# Fitting a minibinder to a putative gamma-glutamylcyclotransferase

One arginine stands out on our target, a putative gamma-glutamylcyclotransferase from Planctomycetota. It rests against the first helix of a 78-residue minibinder while hydrogen bonding to the backbone at the end of the second. All structures and binding changes here come from computer predictions, and none has been measured.

The target sequence: MNLFTYGSLMFDEVWSRLVHGAYVKRAARLRGFARRRVQGDVYPVIVRSHDGDWVDGVVYFDIDPDDLRRLDLFEADAYDRQSHVILVEGCEEHWADAYVLKDGYRHMIHDCQWDPQWFEREALPIFLGNYRGFH

The starting binder: GVILKDAYIDEDGNLVLDFDVDGYYLIIYLDEDKNVFIESNGNFTHFDIVDIMVEAAENSSPKDKKAIKEVLRAFVKQ

Backbone model:
Amino acid sequence: MNLFTYGSLMFDEVWSRLVHGAYVKRAARLRGFARRRVQGDVYPVIVRSHDGDWVDGVVYFDIDPDDLRRLDLFEADAYDRQSHVILVEGCEEHWADAYVLKDGYRHMIHDCQWDPQWFEREALPIFLGNYRGFH
Amino acid sequence: GVILKDAYIDEDGNLVLDFDVDGYYLIIYLDEDKNVFIESNGNFTHFDIVDIMVEAAENSSPKDKKAIKEVLRAFVKQ
Repeated sequence: MNLFTYGSLMFDEVWSRLVHGAYVKRAARLRGFARRRVQGDVYPVIVRSHDGDWVDGVVYFDIDPDDLRRLDLFEADAYDRQSHVILVEGCEEHWADAYVLKDGYRHMIHDCQWDPQWFEREALPIFLGNYRGFH
Repeated sequence: GVILKDAYIDEDGNLVLDFDVDGYYLIIYLDEDKNVFIESNGNFTHFDIVDIMVEAAENSSPKDKKAIKEVLRAFVKQ
């Protein structure tokens, strides 16, 4: 089973602290979804959107079942893991699972879009403890 | 084996997970600022602690599983 990631799990600093295995990973795109912030959190969600919308992310290939157990526990109860077709490196179609916000939880969505550059710049230092000091 | 003996909020407002792991104790505190503190008489690595939480969650009530998930997310962030 392949896993499409679109938030914190795209970053090795997060992935390597949760997952034991080493996997091939590639740039990928999921069509028909939009990536949004959750109110009161730094993590994103994806929800179904227009066919012209897409989410850029990373796919990890052939996830071991034990690592999948760790990933499923790490992700919030508000998500369903669903199978969708992704486009790998702009050209190859593959099936992958993605964590998608449950319909009953749409009230959690913030109006702001989730920005990977913002997350890497602002959230990761706090996540890794780098924010604790003024230089 | 892994046993979650208790999960509760202490007097200081910390979420506390109290584990027995093959006769060793492992106590994980999560404060309101999302800092994680660990007390144990065993030598548990980062991945040992992740795996203890995963195993415990599979055998736990929905309430206790929710507590474990909250601690796991904070622990991975440290």

That arginine is the target's Arg17. Each step below mutates the binder and compares the variant with the running best, initially the starting design.

1. Does Ala57Phe/Arg73Ile bring stronger predicted binding? Ala57, on the binder's first helix, touches the target's Leu73, while Arg73, on the second, lies against the target's Phe74 and hydrogen bonds to its backbone. No, predicted binding weakens, and the starting design stays. The variant has no reliable placement on the target. Crowding by the new ring or loss of the hydrogen bond could be responsible.

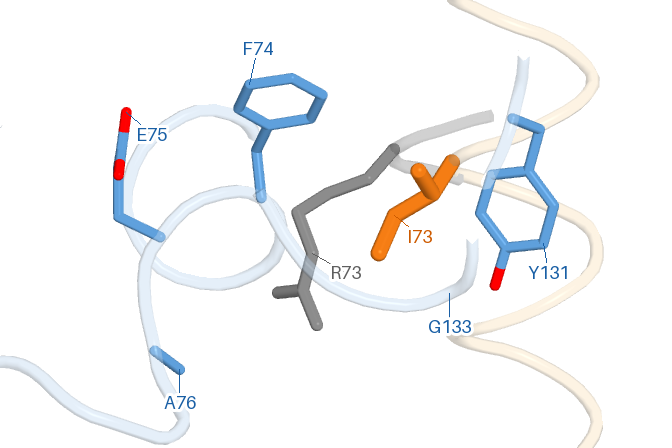
Arg73Ile near the target's Phe74, Glu75 and Ala76, with the old side chain gray, the new one orange and target residues blue. The close-ups each come from a single predicted structure, whose polar contacts are dashed; a bond that most other predictions lack is treated as absent in the text.

2. Should we worry about Phe47Leu? The binder's Phe47, on the first helix, nestles against the target's Arg17, Leu18, Val19 and His20. No, the prediction leaves binding about the same, and the mutation is not kept. Leucine holds those contacts except Val19, and the binder's Ile38 now meets the target's Phe134. An aromatic ring seems optional here.

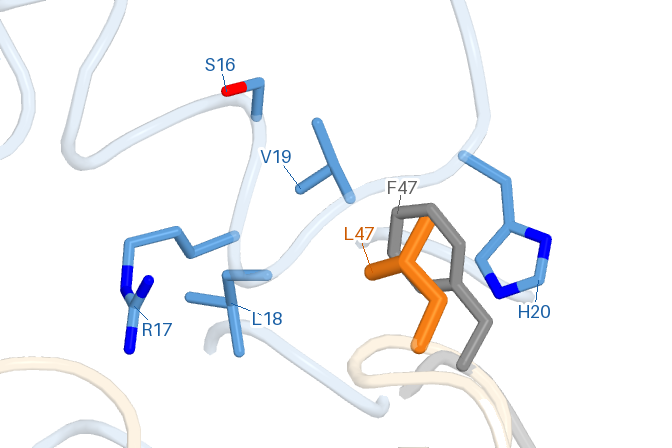
Phe47Leu beside the target's Arg17, Leu18, Val19 and His20.

3. How is Met53Asp/Glu58Asp expected to bind compared with the running best? On the first helix, Met53 grazes the target's Leu73, and Glu58 forms a salt bridge with the target's Arg69. It is predicted to bind more weakly and is dropped. No dependable complex emerges to explain why. Aspartate is a poor helix former, so the pair may unsettle this helix.

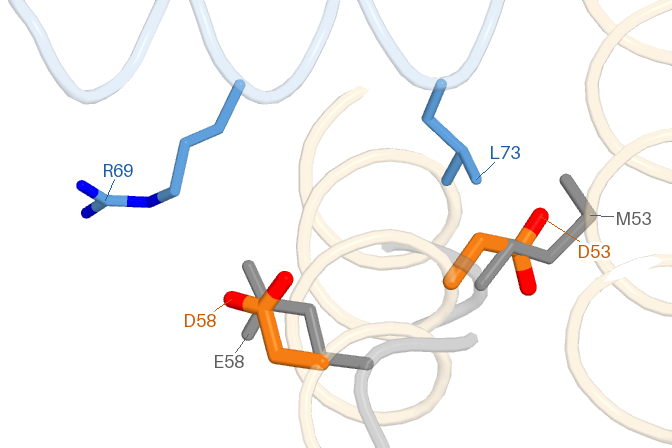
Met53Asp/Glu58Asp with the target's Arg69 and Leu73.

4. Does Val50Leu strengthen, weaken or preserve modelled binding? Val50, on the first helix, leans on the target's Arg70. It strengthens binding greatly, by this prediction, and becomes the running best. Leucine still meets Arg70, which the binder's Phe47 now reaches too. The target's Arg17 gains a hydrogen bond to the backbone of the binder's Lys77 but loses its packing against the binder's His46. The longer side chain may seat the helix better, and leucine also favors helices more than valine does.

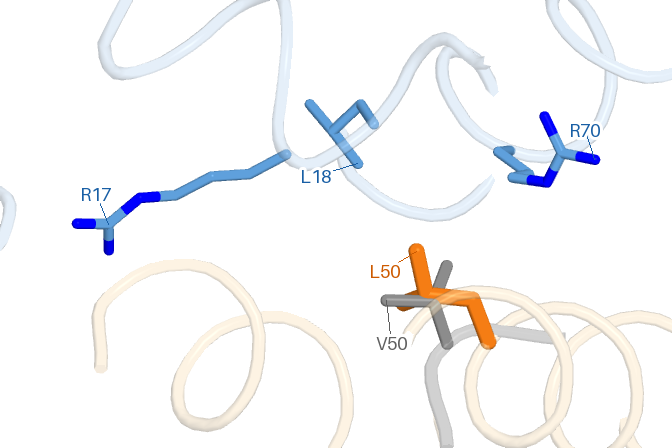
Val50Leu among the target's Arg17, Leu18 and Arg70.

5. Does the Phe47Asp variant lose computed affinity? The binder's Phe47 now touches the target's Arg70 as well as the stretch from Arg17 to His20. Yes, predicted affinity falls sharply, so phenylalanine stays. The binder can no longer be placed with confidence. Despite the nearby arginines, this spot apparently prefers nonpolar bulk to a short, charged side chain that is costly to strip of water.

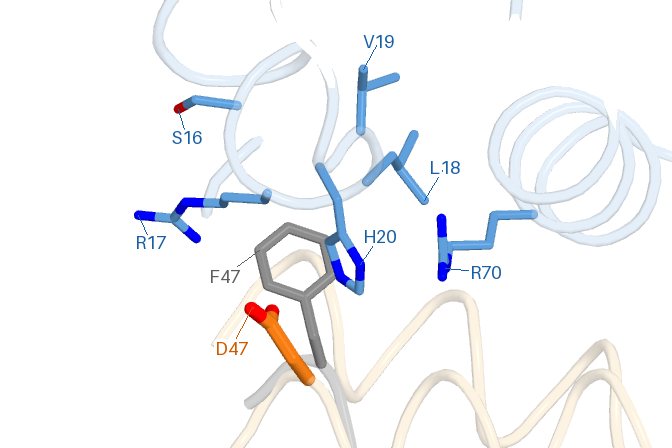
Phe47Asp with the target's Ser16 through His20 and Arg70.

6. Is Leu72Phe/Lys77Leu expected to bind more strongly than the running best? On the second helix, Leu72 contacts the target's Leu73 and Phe74, while Lys77 touches the target's Phe127 and bonds through its own backbone to Arg17. Yes, predicted binding is stronger, and both mutations join Val50Leu in the running best. Phe72 additionally reaches the target's Leu18 and Arg70, and Leu77 adds the target's Phe74. The binder's Lys69 gains a hydrogen bond to the backbone of the target's Leu73. Better coverage of a hydrophobic patch is a plausible reason, though neither mutation can be credited alone.

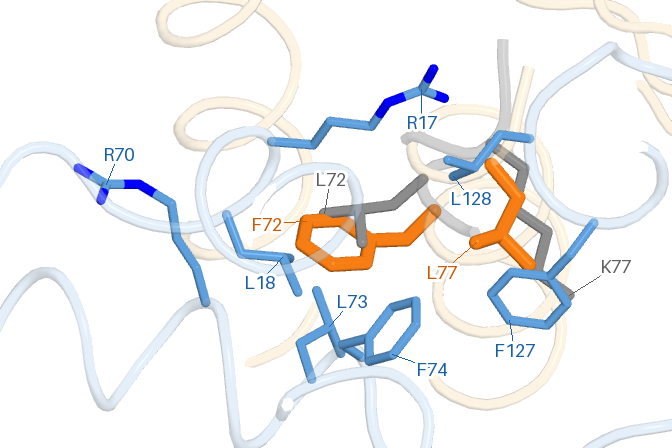
Leu72Phe/Lys77Leu with the target's Leu18, Arg70, Leu73, Phe74 and Phe127.

7. Is Leu77Phe any cause for concern? The binder's Leu77 sits against the target's Phe74 and Phe127, its backbone bonded to Arg17. No, modelled binding hardly moves, and leucine stays. The ring adds packing against the target's Val14, Arg17, Leu128, Tyr131 and Phe134, while the binder's His46 loses its hydrogen bond to Arg17. Touching more of the target does not necessarily improve a design.

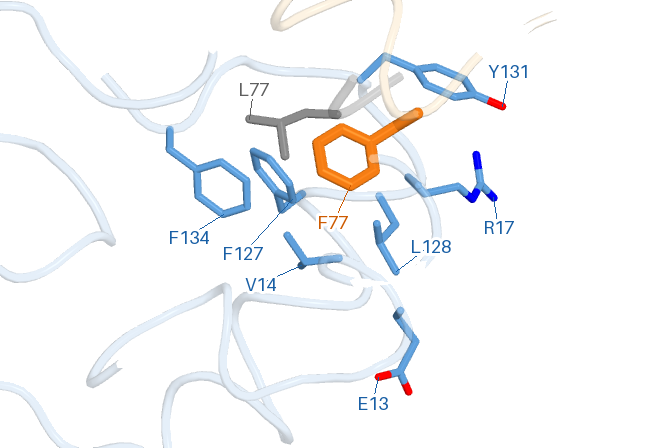
Leu77Phe among the target's Val14, Arg17, Phe127, Leu128, Tyr131 and Phe134.

8. How does Asp51His/Arg73Gly compare with the running best? Asp51, on the first helix, makes a salt bridge with the target's Arg70, and the binder's Arg73 holds the target's Phe74 by packing and a hydrogen bond. It is predicted to bind far more weakly and is discarded. No trustworthy arrangement of the pair is found. The mutations remove an acid and a long hydrogen bond donor, and glycine may loosen the helix, but these effects cannot be separated.

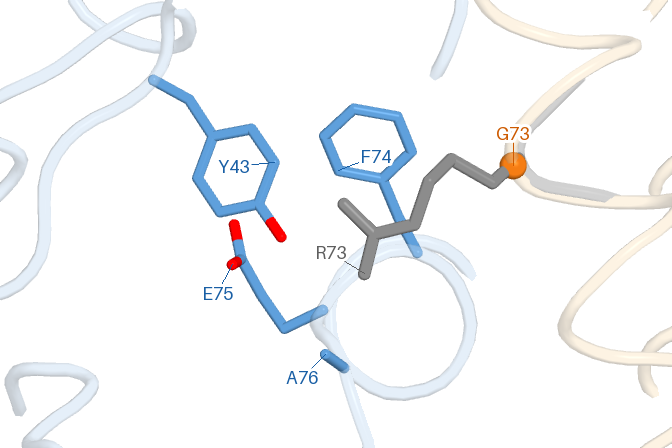
Arg73Gly, laid onto the earlier design's pose, near the target's Tyr43, Phe74, Glu75 and Ala76.

9. Is Lys69Ser expected to strengthen, weaken or preserve binding? Lys69, on the second helix, forms a salt bridge with the target's Asp77, touches its Leu73 and Ala76, and hydrogen bonds to its backbone at Leu73 and Glu75. It preserves binding, by this prediction, and is not adopted. Serine only brushes Leu73, but the binder's Lys66 and Arg73 form salt bridges with the target's Asp77 and Glu75, respectively. These neighbors may be compensating.

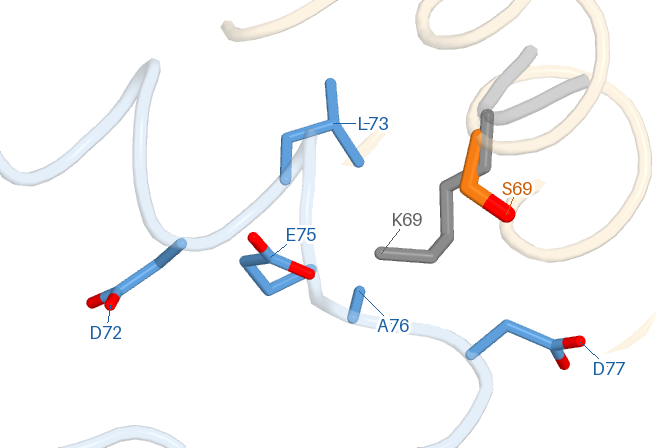
Lys69Ser facing the target's Leu73, Glu75, Ala76 and Asp77.

10. Does Phe47Tyr/Phe72Leu lower the modelled affinity? The binder's Phe47 covers the target's Arg17 through His20 and Arg70, and its Phe72 spans the target's Leu18, Arg70, Leu73 and Phe74. Yes, a large loss is predicted, and neither mutation is kept. Tyrosine hydrogen bonds to the backbone of the target's Ser16 but packs only against His20, while leucine gives up Leu18 and Arg70. The new polar bond probably cannot repay the packing lost at both positions.

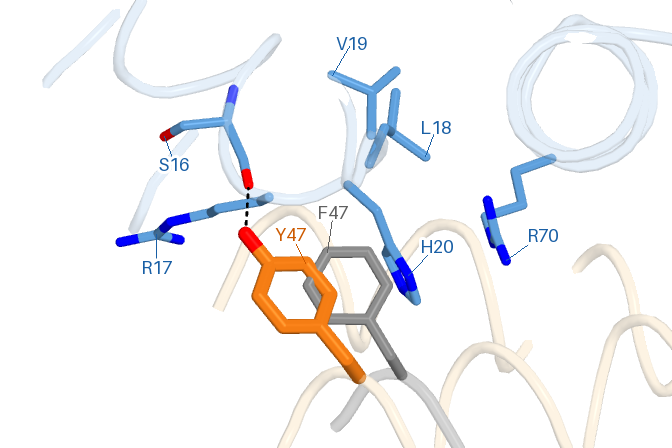
Phe47Tyr beside the target's Ser16 through His20 and Arg70.

11. Does Phe47Ala/Phe72Leu produce stronger predicted binding? The same binder rings are replaced, both of which touch the target's Leu18 and Arg70. No, computed binding weakens greatly, and the running best stands. Alanine scarcely reaches the target's His20, and leucine again contacts only Leu73 and Phe74. The binder's Leu50 picks up the target's Leu18, but that seems too little to replace the missing bulk.

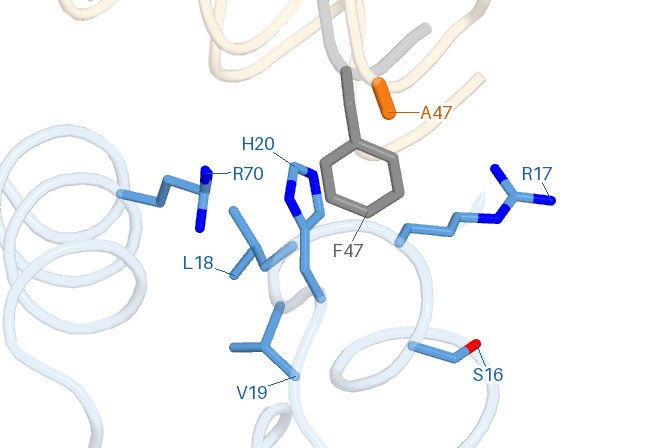
Phe47Ala opposite the target's Ser16 through His20 and Arg70.

12. Should Leu77Ile worry us? The binder's Leu77 lies against the target's Phe74 and Phe127. No, it is expected to leave binding alone, and leucine remains. Isoleucine trades the target's Phe74 for Leu128, keeping Phe127 and the backbone bond to Arg17. This position appears to accept different hydrophobic shapes.

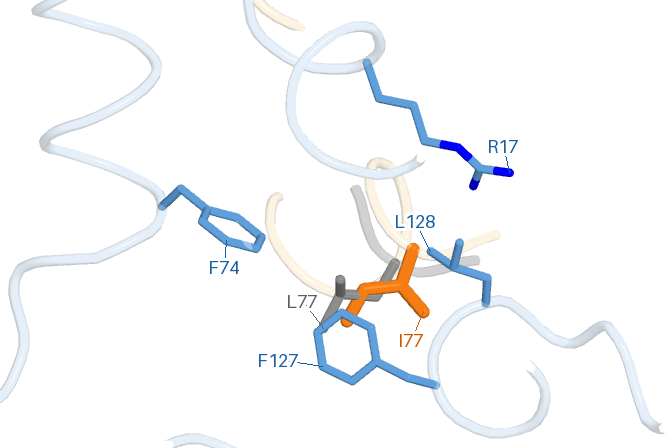
Leu77Ile with the target's Arg17, Phe74, Phe127 and Leu128.

13. How is Gln78His expected to bind relative to the running best? Gln78, the binder's terminal residue, touches the target's Asn130 and offers its backbone to the target's Arg17. It is predicted to bind about as well and is not carried forward. Histidine loses Asn130 but retains the backbone hydrogen bond, which suggests that the side chain matters little.

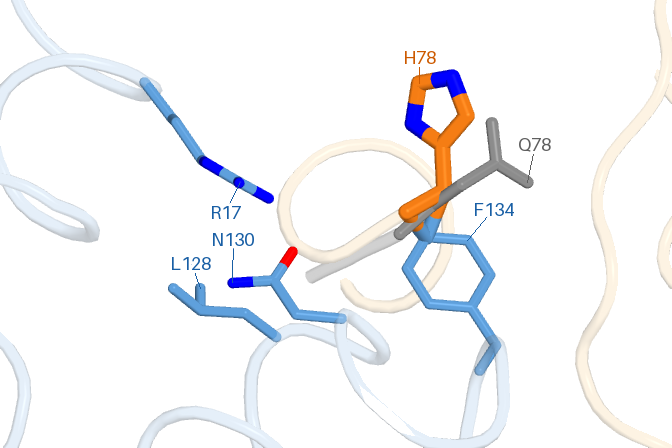
Gln78His near the target's Arg17, Leu128, Asn130 and Phe134.

14. Will Val54Ala strengthen, weaken or preserve predicted binding? Val54, on the first helix, rests on the target's Arg69, Arg70 and Leu73. It preserves binding, by the computed estimate, and valine stays. Alanine reaches only Arg69, so valine's other contacts probably contribute little.

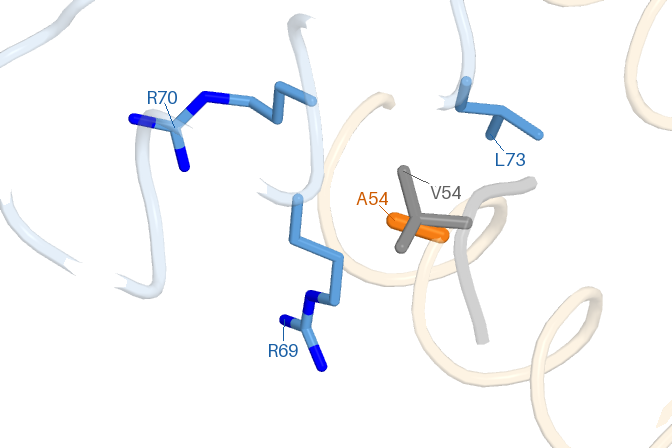
Val54Ala facing the target's Arg69, Arg70 and Leu73.

15. Is the Phe72Asn variant expected to lose affinity? The binder's Phe72 fits among the target's Leu18, Arg70, Leu73 and Phe74. No, predicted affinity is roughly preserved, and the running best is unchanged. Asparagine keeps only Leu73, and the binder's Phe47, Ala57 and Arg73 also shed interactions. The contacts do not explain this tolerance, which cautions against crediting step 6 to the ring alone.

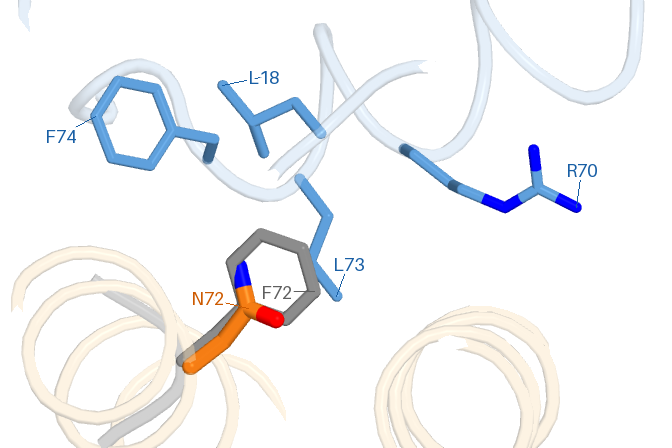
Phe72Asn among the target's Leu18, Arg70, Leu73 and Phe74.

16. Does Lys69Ser/Leu77Val bring tighter predicted binding? The binder's Lys69 engages the target's Leu73 and Glu75 through Asp77, and its Leu77 meets the target's Arg17, Phe74 and Phe127. No, modelled binding about matches the running best, which stays. Serine skims Leu73, valine keeps only Phe127, and binder positions 77 and 78 lose their backbone bonds to Arg17. Those particular bonds look dispensable in this setting.

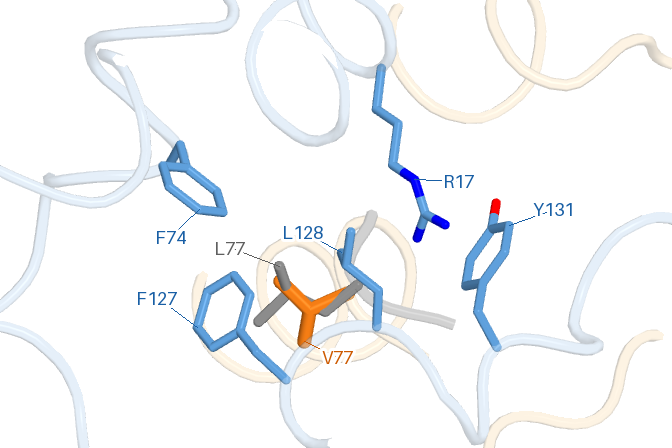
Leu77Val with the target's Arg17, Phe74, Phe127, Leu128 and Tyr131.

17. Is there reason to worry about Phe47Met/Glu58Ala? The binder's Phe47 lies along the target's Arg17 through His20 and Arg70, and its Glu58 pairs with the target's Arg69. No, binding is predicted to stay about level, and neither mutation is taken up. Methionine retains His20 and Arg70, while alanine makes no lasting contact. A long nonpolar side chain may suffice at position 47, and the salt bridge seems optional, so its loss alone is unlikely to explain step 3.

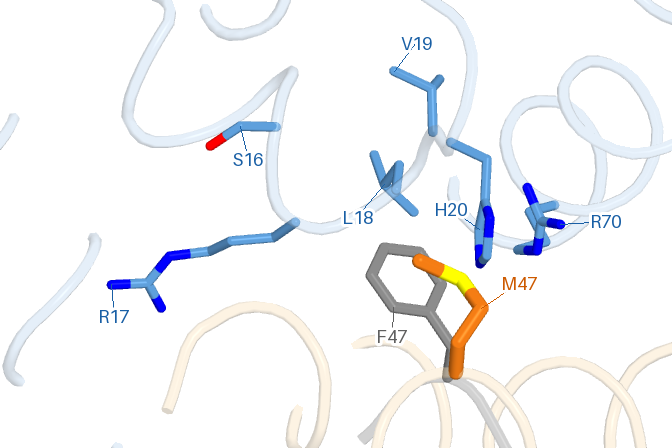
Phe47Met alongside the target's Ser16 through His20 and Arg70.

18. How is Asn35Glu/Phe72Glu expected to bind compared with the running best? Asn35, on a binder strand, just reaches the target's Arg132, while Phe72 contacts the target's Leu18, Arg70, Leu73 and Phe74. It is predicted to bind much more weakly and is set aside. Glu35 gains a salt bridge with Arg132, and Glu72 keeps only Leu73 and Phe74. Since neutral asparagine is tolerated at binder position 72, a charge against this hydrophobic patch is a likely problem, though Asn35Glu is never tested alone.

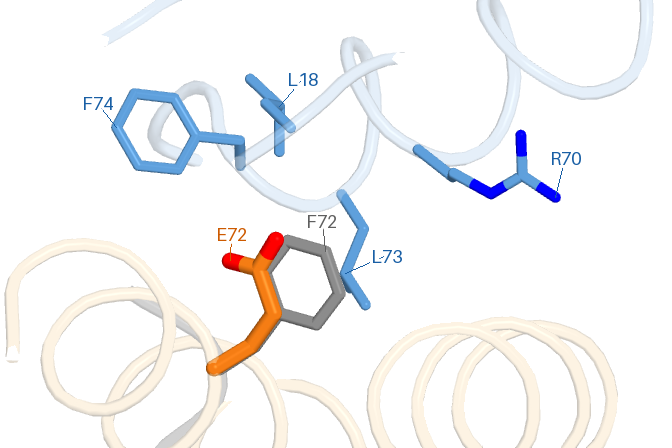
Phe72Glu beside the target's Leu18, Arg70, Leu73 and Phe74.

The overall best is the design from step 6, carrying Val50Leu/Leu72Phe/Lys77Leu. Its interface is modelled with confidence, and it is predicted to bind far better than the start.

Its sequence: GVILKDAYIDEDGNLVLDFDVDGYYLIIYLDEDKNVFIESNGNFTHFDILDIMVEAAENSSPKDKKAIKEVFRAFVLQ

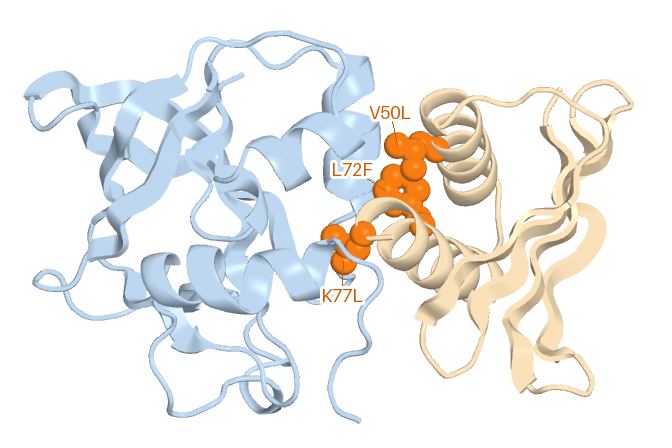
The final complex, with the target pale blue, the binder pale orange and the side chains of Val50Leu/Leu72Phe/Lys77Leu as orange spheres.

What does this target want? The predictions favor two helices that cover the target's Leu18, Leu73 and Phe74 and pack against its Arg17 and Arg70. The clearest preferences lie on the binder's first helix: leucine over valine at position 50, and a sizable nonpolar side chain at 47, where phenylalanine, leucine and methionine all appear to serve. On the second helix, they favor Phe72 together with Leu77, although 72 tolerates asparagine and 77 accepts several hydrophobic residues.

The predictions also favor keeping the binder's Asp51 and Arg73, with the caveat that both are changed only in double mutants. Binder positions 54, 58, 69 and 78 allow more freedom. The changes they argue against are aspartate at 47, tyrosine or alanine there combined with leucine at 72, and probably a negative charge at 72 or new aspartates and glycines within the helices.